# Minibinder edits against a bacterial MIP18 family-like protein

The target is a bacterial MIP18 family-like domain-containing protein.

Target sequence: MVVKEKIIEVLQLCYDPEIPIDLWNLGLIYSIDINDNETEAKDVHITMSLTTPGCSMGQHMANDIKAKVSALDGVSNVDVEVTFDPPWNPEMMTDEARSKLGFDPVATPKNEPKIDVEWE

Starting binder: SPYYFKKREILIEELKEIKEKIKESKNPEDKEKYKKEAKELFKKMRDYFSPSIISLFEKLFEEYIKKN

The predicted pose of the binder on its target:
């Protein structure tokens, strides 16, 4: 029952507004940084992207993540950053997402989000 | 809206069906027929998806065609 694993579960409940696939499986979560603060709680910084740069729904998606992750026990501060560096591409989707859309698995290994649990 | 979300799901399912027909096809004429049906489907999808999402599905479809 690690905070990291609960965050990932929550991200699988956040959906893209056009594609009926969660943000984790779409490969839109680039990193999760979990840091201890001076209490027993954790500070969480999530870096994400969008399938379309300039999508008006980007802030809504970021706010949805923030709300859901902030509701987890042991989490005090959540910050969500949207980036387009690197630009998202379909190869970032998991095999589960590809299967849900009717596509074959990627022969090359998929990107995995960088998850850091650091003191800083 | 729930109506548009359901329409998007239906269109994605139609694309999946076309991909299965291409995979099951044994001759080039049938494959070309189904590729043509996919192009018509992408035109319909314009009413429910942004242009960038249409480009995404077209790219994934092209990758699928190269494999099958």
């Amino acid at each position: 029952m690690v905070v990291k694993e609960k965050i990932i579960e929550v991200l699988q409940l956040c959906y893209d507004p056009e594609i009926p696939i969660d943000l984790w499986n779409l490969g839109l979560i680039y990193s999760i940084d979990i840091n201890d603060n001076e209490t027993e709680a954790k500070d969480v910084h999530i870096t994400m992207s969008l399938t379309t740069p300039g999508c008006s729904m980007g802030q809504h998606m970021a706010n949805d993540i923030k709300a859901k992750v902030s509701a987890l026990d042991g989490v005090s501060n959540v910050d969500v950053e949207v980036t387009f560096d690197p630009p998202w591409n379909p190869e970032m989707m998991t095999d589960e997402a590809r299967s849900k859309l009717g596509f074959d698995p990627v022969a090359t290994p998929k990107n995995e989000p960088k998850i850091d649990v650091e003191w800083e | 809206s729930p109506y548009y979300f359901k329409k998007r799901e239906i269109l994605i399912e139609e694309l999946k069906e076309i991909k299965e027909k291409i995979k099951e096809s044994k001759n080039p004429e049938d494959k070309e027929k189904y590729k043509k049906e996919a192009k018509e489907l992408f035109k319909k999808m314009r009413d429910y998806f942004s242009p960038s999402i249409i480009s995404l599905f077209e790219k994934l479809f092209e990758e699928y065609i190269k494999k099958n």

All structures and binding effects described here are computed predictions, not measurements.

## Trial 1: R8F, L56P

Binder Arg8 hydrogen-bonds to the target's Pro17 backbone, and Leu56 rests on target Pro90. Computed binding falls sharply, with no reliable placement of the binder. Phenylalanine cannot make arginine's bond, and proline probably disrupts helix 3. The starting design stays.

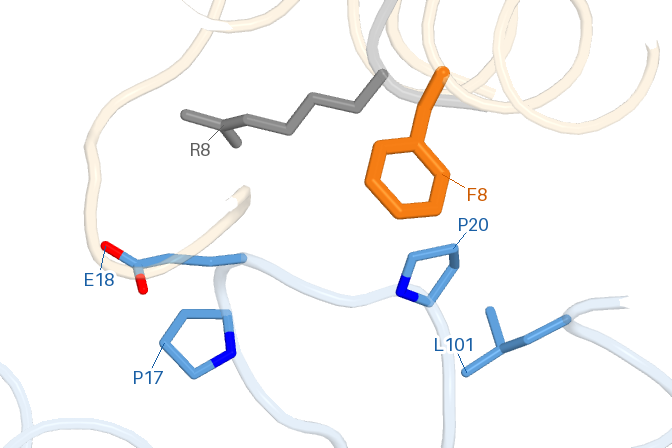
R8F beside target Pro17, Glu18 and Pro20, with the old side chain gray, the new one orange and target residues blue. Here and below, any dashes link polar atoms that lie close in one sampled model; only those that persist from model to model count as bonds in the text.

## Trial 2: Y64H, K67Q

Binder Tyr64 and Lys67 only graze the target loop around Asp104. Predicted binding holds level, and neither edit is kept. His64 hydrogen-bonds to Asp104 and Gln67 leans against it, perhaps offset by binder Lys19 losing its bond to target Gly102.

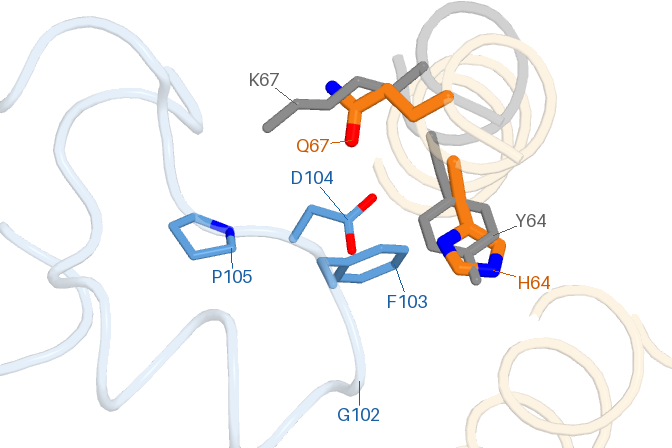
Y64H and K67Q near target Gly102, Phe103, Asp104 and Pro105.

## Trial 3: K19F, F57N

Binder Lys19 hydrogen-bonds to the backbone of target Leu101 and Gly102, while Phe57 covers Leu101. The pair is expected to hurt badly and is dropped. No dependable complex emerges; asparagine may leave a hydrophobic patch uncovered, or the new ring may not fit.

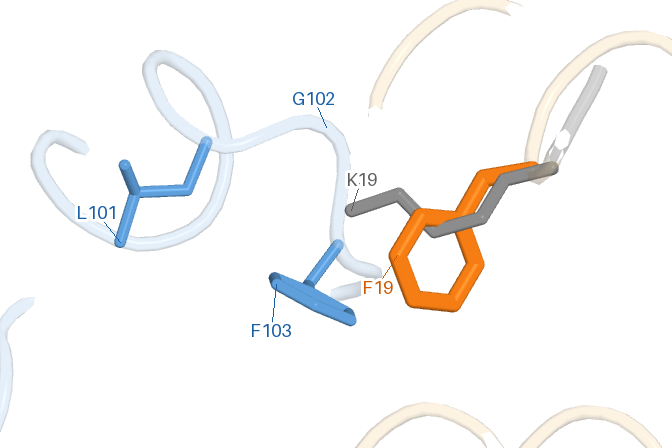
K19F laid onto the earlier design's pose, beside target Leu101, Gly102 and Phe103.

## Trial 4: K19L, E58M

Binder Lys19 lies along target Gly102 and Phe103, with its backbone bonds nearby; Glu58 has no lasting target contact. Computed binding goes up, making this the running best.

Leu19 keeps the packing without the hydrogen bonds. Binder Leu15 now reaches Phe103, and Lys23 forms a salt bridge with target Asp104. Met58 stays off the interface, so leucine's fit against the aromatic ring is the likelier cause, though it is not tested alone.

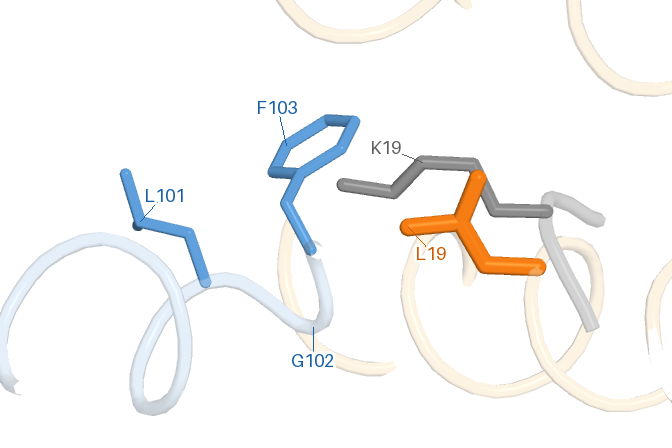
K19L beside target Leu101, Gly102 and Phe103.

## Trial 5: L15N, E63R

Binder Leu15 contacts target Phe103, and Glu63 now only brushes target Arg98. Little change in binding is predicted, and the running best stands. Asn15 largely lets go of Phe103. Arg63 pairs with target Glu91 but sits near the positive Arg98, so attraction and repulsion may cancel.

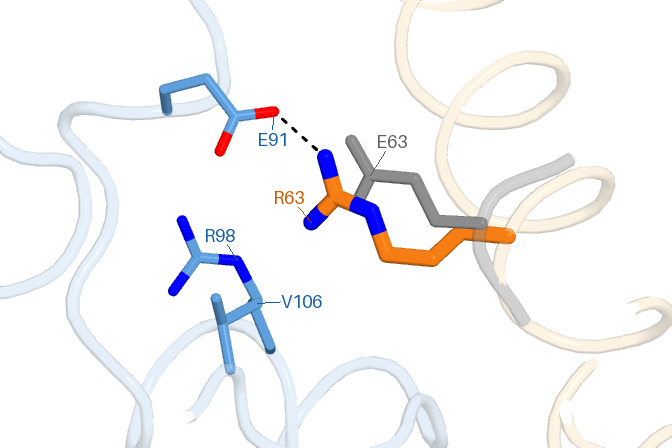
E63R among target Glu91, Arg98 and Val106.

## Trial 6: F5Y, L56F, Y64I

Binder Phe5 sits on target Pro20, Leu56 on Trp88 and Pro90, and Tyr64 on Phe103 and Asp104. Computed binding drops steeply, and the edits are discarded. The binder's position becomes uncertain, leaving no contacts to explain why, although Phe56 could crowd Trp88.

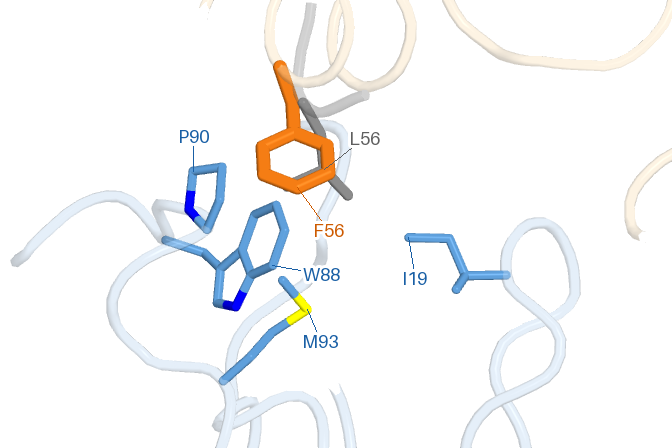
L56F near target Ile19, Trp88, Pro90 and Met93.

## Trial 7: R8H, K16Y, L60V

Binder Arg8 and Lys16 hydrogen-bond to the backbone of target Pro17 and Lys100, respectively, and Leu60 meets target Met93 and Phe103. These edits are expected to hurt severely and are not kept. No convincing arrangement is found. Losing two long, flexible donors and shortening a hydrophobic side chain could each contribute.

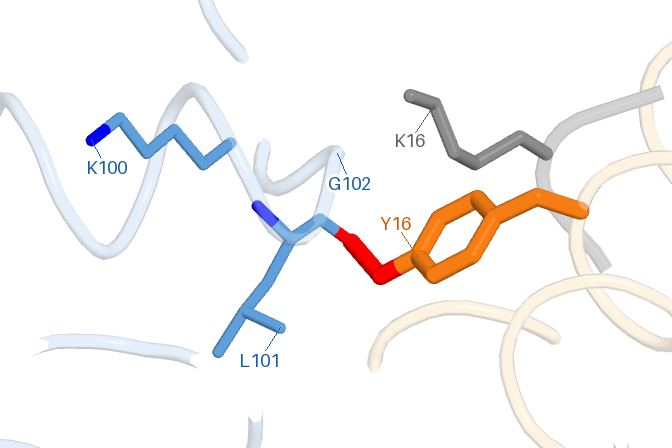
K16Y beside target Lys100, Leu101 and Gly102.

## Trial 8: R8Q, I12R, E63R

Binder Arg8 bonds to target Pro17, Ile12 nestles against target Pro20 and Leu101, and Glu63 skims target Arg98. Computed binding plunges, with no trustworthy complex, so the running best remains. E63R was tolerated in trial 5, which points toward the shortened donor at 8 or the charge introduced into a nonpolar contact at 12.

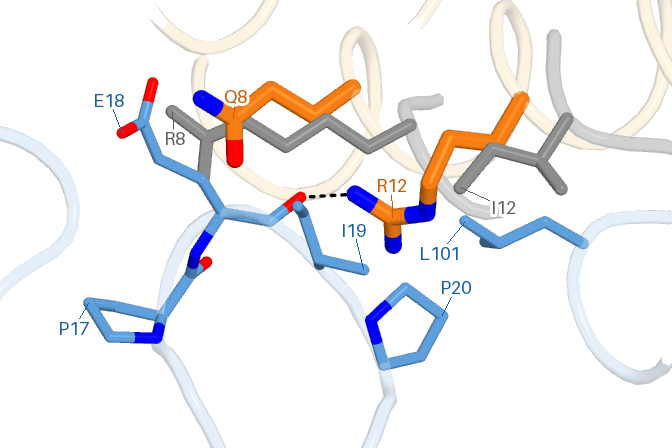
I12R and R8Q near target Pro17, Glu18, Ile19, Pro20 and Leu101.

## Trial 9: K23R, F49T

Binder Lys23 makes the salt bridge to target Asp104; Phe49 lightly touches target Glu18. Computed binding goes down, and both edits are dropped. Arg23 keeps the charge but loses the bridge, and Thr49 remains marginal. Binder Phe5 and Glu9 also leave target Pro20, and Ile12 leaves Leu101, suggesting that helix 1 shifts.

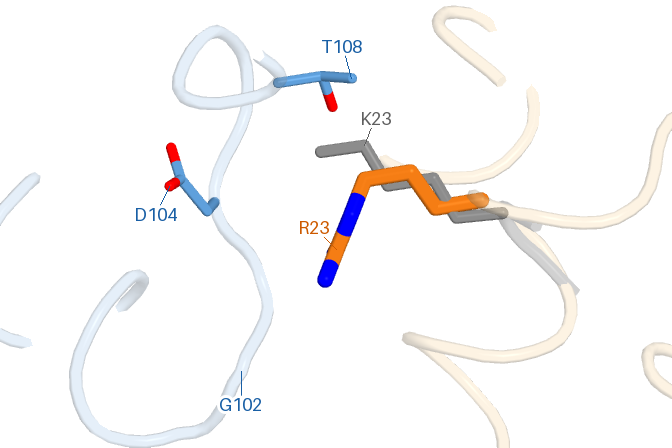
K23R near target Gly102, Asp104 and Thr108.

## Trial 10: E40R, I53T

Binder Glu40 lies off the interface, while Ile53 rests against target Ile19. The predicted effect is about neutral, and the pair is set aside. Arg40 finds no partner. Thr53 keeps Ile19 and adds a hydrogen bond to target Glu18, possibly balanced by binder Phe5 slipping off target Pro20.

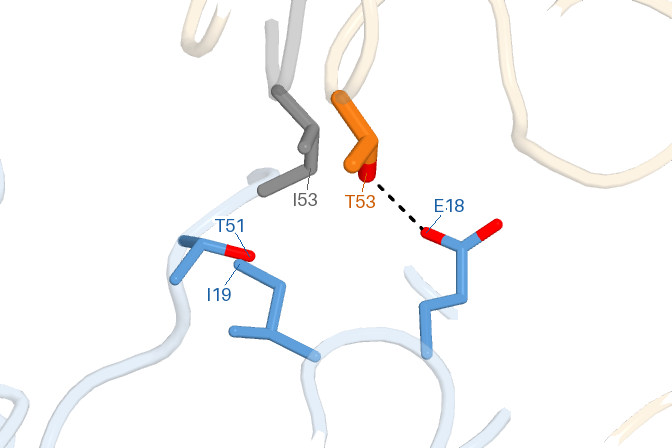
I53T beside target Glu18, Ile19 and Thr51.

## Trial 11: L60Y, K67S

Binder Leu60 lies against target Met93 and Phe103; Lys67 grazes target Asp104 and Pro105. The pair is expected to hurt and is not adopted. Tyr60 gains a hydrogen bond to target Pro90's backbone, but Ser67 makes no steady contact and binder Lys23 loses its bridge to Asp104. The larger ring may nudge the target loop away.

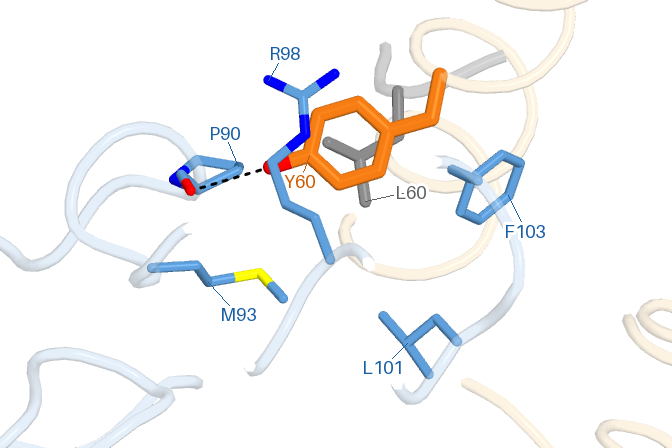
L60Y among target Pro90, Met93, Arg98, Leu101 and Phe103.

## Trial 12: I53T, L56I

Binder Ile53 contacts target Ile19, and Leu56 contacts Trp88 and Pro90. Computed binding rises, and both edits enter the running best.

Thr53 again bonds to target Glu18. Ile56 keeps Trp88, binder Leu60 takes over Pro90, and Ser52 reaches target Thr52. Since I53T brought no gain alongside E40R, isoleucine's shape may seat helix 3 better, alone or together with the threonine.

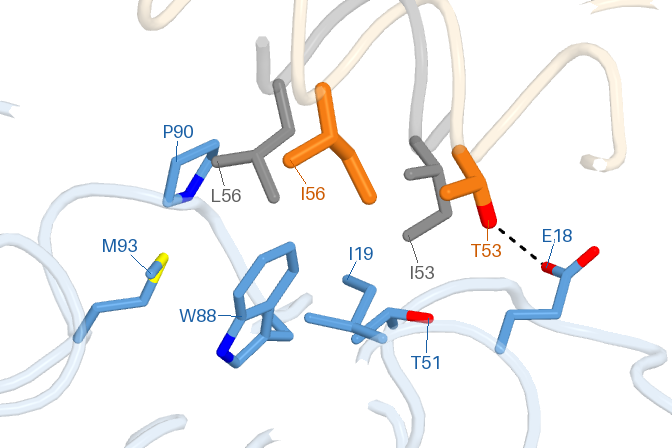
L56I and I53T near target Glu18, Ile19, Trp88 and Pro90.

## Trial 13: K7M, K59E, K67R

Binder Lys7 has no steady partner, Lys59 leans on target Pro90, and Lys67 brushes target Asp104. Computed binding is essentially unchanged, so none is carried forward. Each replacement behaves much like its predecessor, suggesting that these peripheral positions are tolerant.

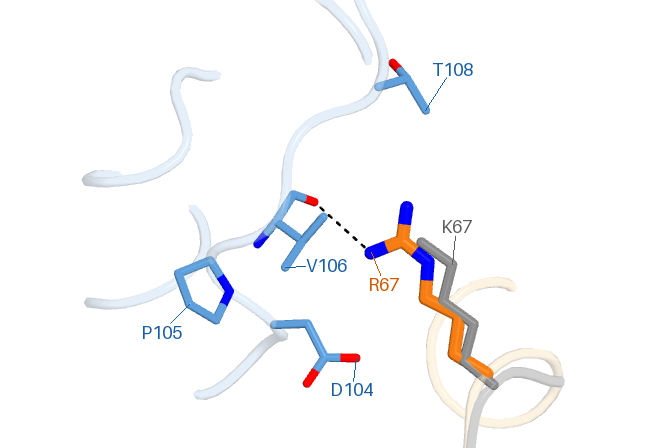
K67R near target Asp104, Pro105, Val106 and Thr108.

## Trial 14: K16S, L60E

Binder Lys16 bonds to target Lys100's backbone and runs along Leu101 and Gly102; Leu60 meets target Pro90, Met93 and Phe103. A large loss of binding is predicted, and the running best holds. Ser16 scarcely reaches the target. Glu60 forms a salt bridge with target Arg98 but loses Met93, and its charge probably suits these nonpolar neighbors poorly.

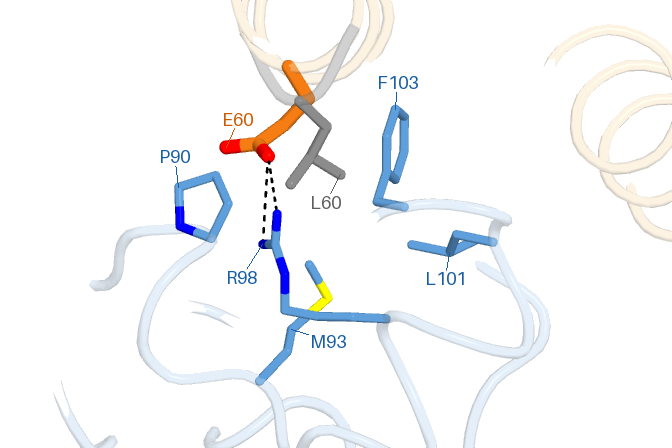
L60E among target Pro90, Met93, Arg98, Leu101 and Phe103.

## Trial 15: L19T, Y64I

Binder Leu19 and Tyr64 both touch target Phe103, and also Gly102 and Asp104, respectively. Computed binding goes down, and neither edit stays. Thr19 trades its packing for a hydrogen bond to Gly102's backbone, while Ile64 keeps only Phe103. Binder Lys67 gains a bridge to Asp104, but Asn68 loses its bond there. Thinner cover over Phe103 may be the main cost.

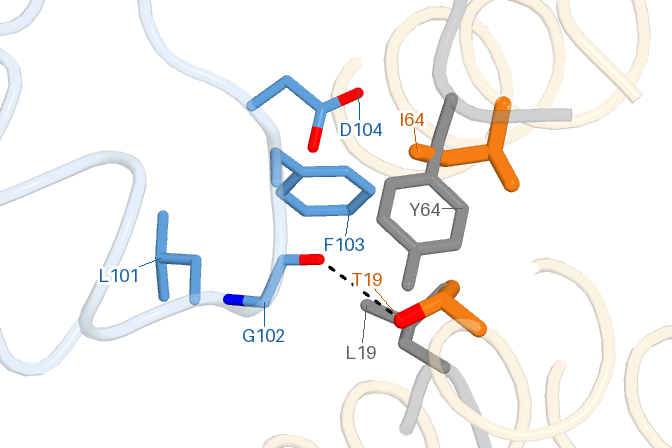
Y64I and L19T around target Leu101, Gly102, Phe103 and Asp104.

## Trial 16: S50E, S52H, Y64R

Binder Ser50 hydrogen-bonds to target Glu18 through both backbone and side chain. Ser52 touches target Thr52, and Tyr64 lies on target Phe103 and Asp104. The set is expected to hurt greatly and is dropped.

Glu50 loses the side-chain bond and places a negative charge beside Glu18, a likely penalty. His52 keeps its contact. Arg64 forms a salt bridge with Asp104, but binder Lys23 and Asn68 lose their links to it.

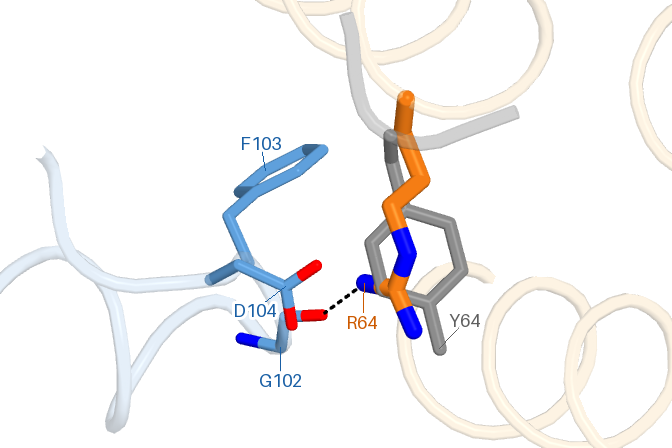
Y64R beside target Gly102, Phe103 and Asp104.

## Trial 17: F49M, Y64H, N68H

Binder Phe49 rests on target Glu18, Tyr64 covers target Phe103 and Asp104, and Asn68 hydrogen-bonds to Asp104. Computed binding goes up, giving a new running best.

Met49 only skims Glu18, His64 stays on Phe103, and His68 preserves the Asp104 bond. Binder Lys67 gains a bridge to Asp104 and Phe57 reaches target Ile19, though Leu15 leaves Phe103. The smaller ring at 64 may make room around Asp104, but Y64H brought no gain in trial 2, so the credit belongs to the combination.

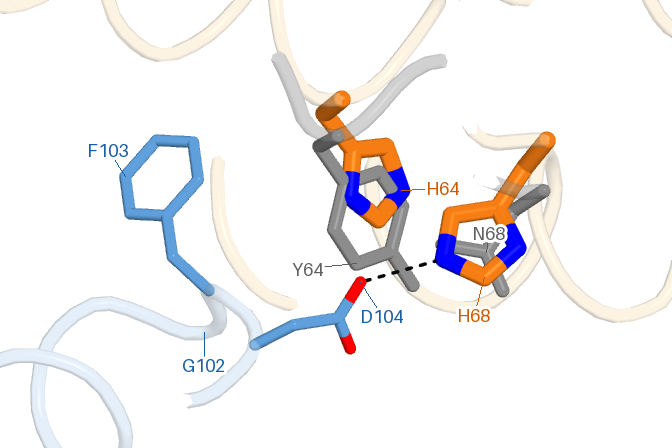
Y64H and N68H near target Gly102, Phe103 and Asp104.

## The overall best design

The trial 17 design carries K19L, F49M, I53T, L56I, E58M, Y64H and N68H. It is predicted to bind far better than the start, with a confidently modelled interface.

Final binder: SPYYFKKREILIEELKEILEKIKESKNPEDKEKYKKEAKELFKKMRDYMSPSTISIFMKLFEEHIKKH

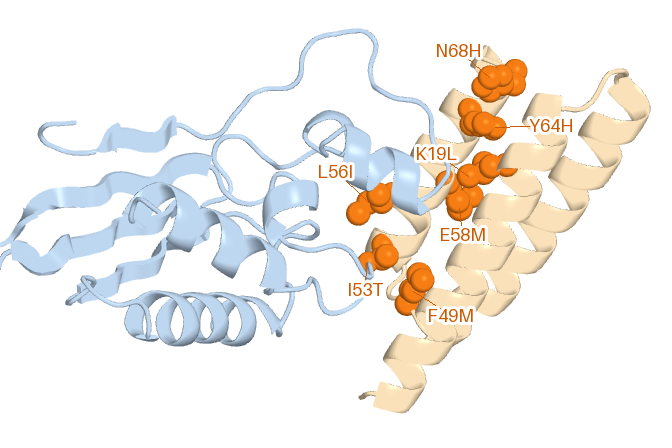
The whole final complex, with the target pale blue, the binder pale orange and side chains that differ from the start as orange spheres.

## What this target wants

The predictions favor a nonpolar center: binder Ile12 and Phe57 on target Leu101, Leu19 on Phe103, Ile56 on Trp88, and Leu60 among Pro90, Met93 and Phe103. Mid-sized aliphatic side chains fare best at 19, 56 and 60.

Polar contacts flank this center. Around target Pro17 and Glu18, the predictions favor binder Arg8 and small hydroxyl side chains at 50 and 53. Along the target's 100–104 loop, they favor the long Lys16, a ring at 64, and Lys23, Lys67 and His68 directed at Asp104.

They disfavor charge at binder 12 or 60, an acid beside target Glu18, proline within helix 3, and trading hydrophobic packing for a new polar bond. Because every trial combines edits, these single-position preferences remain inferences.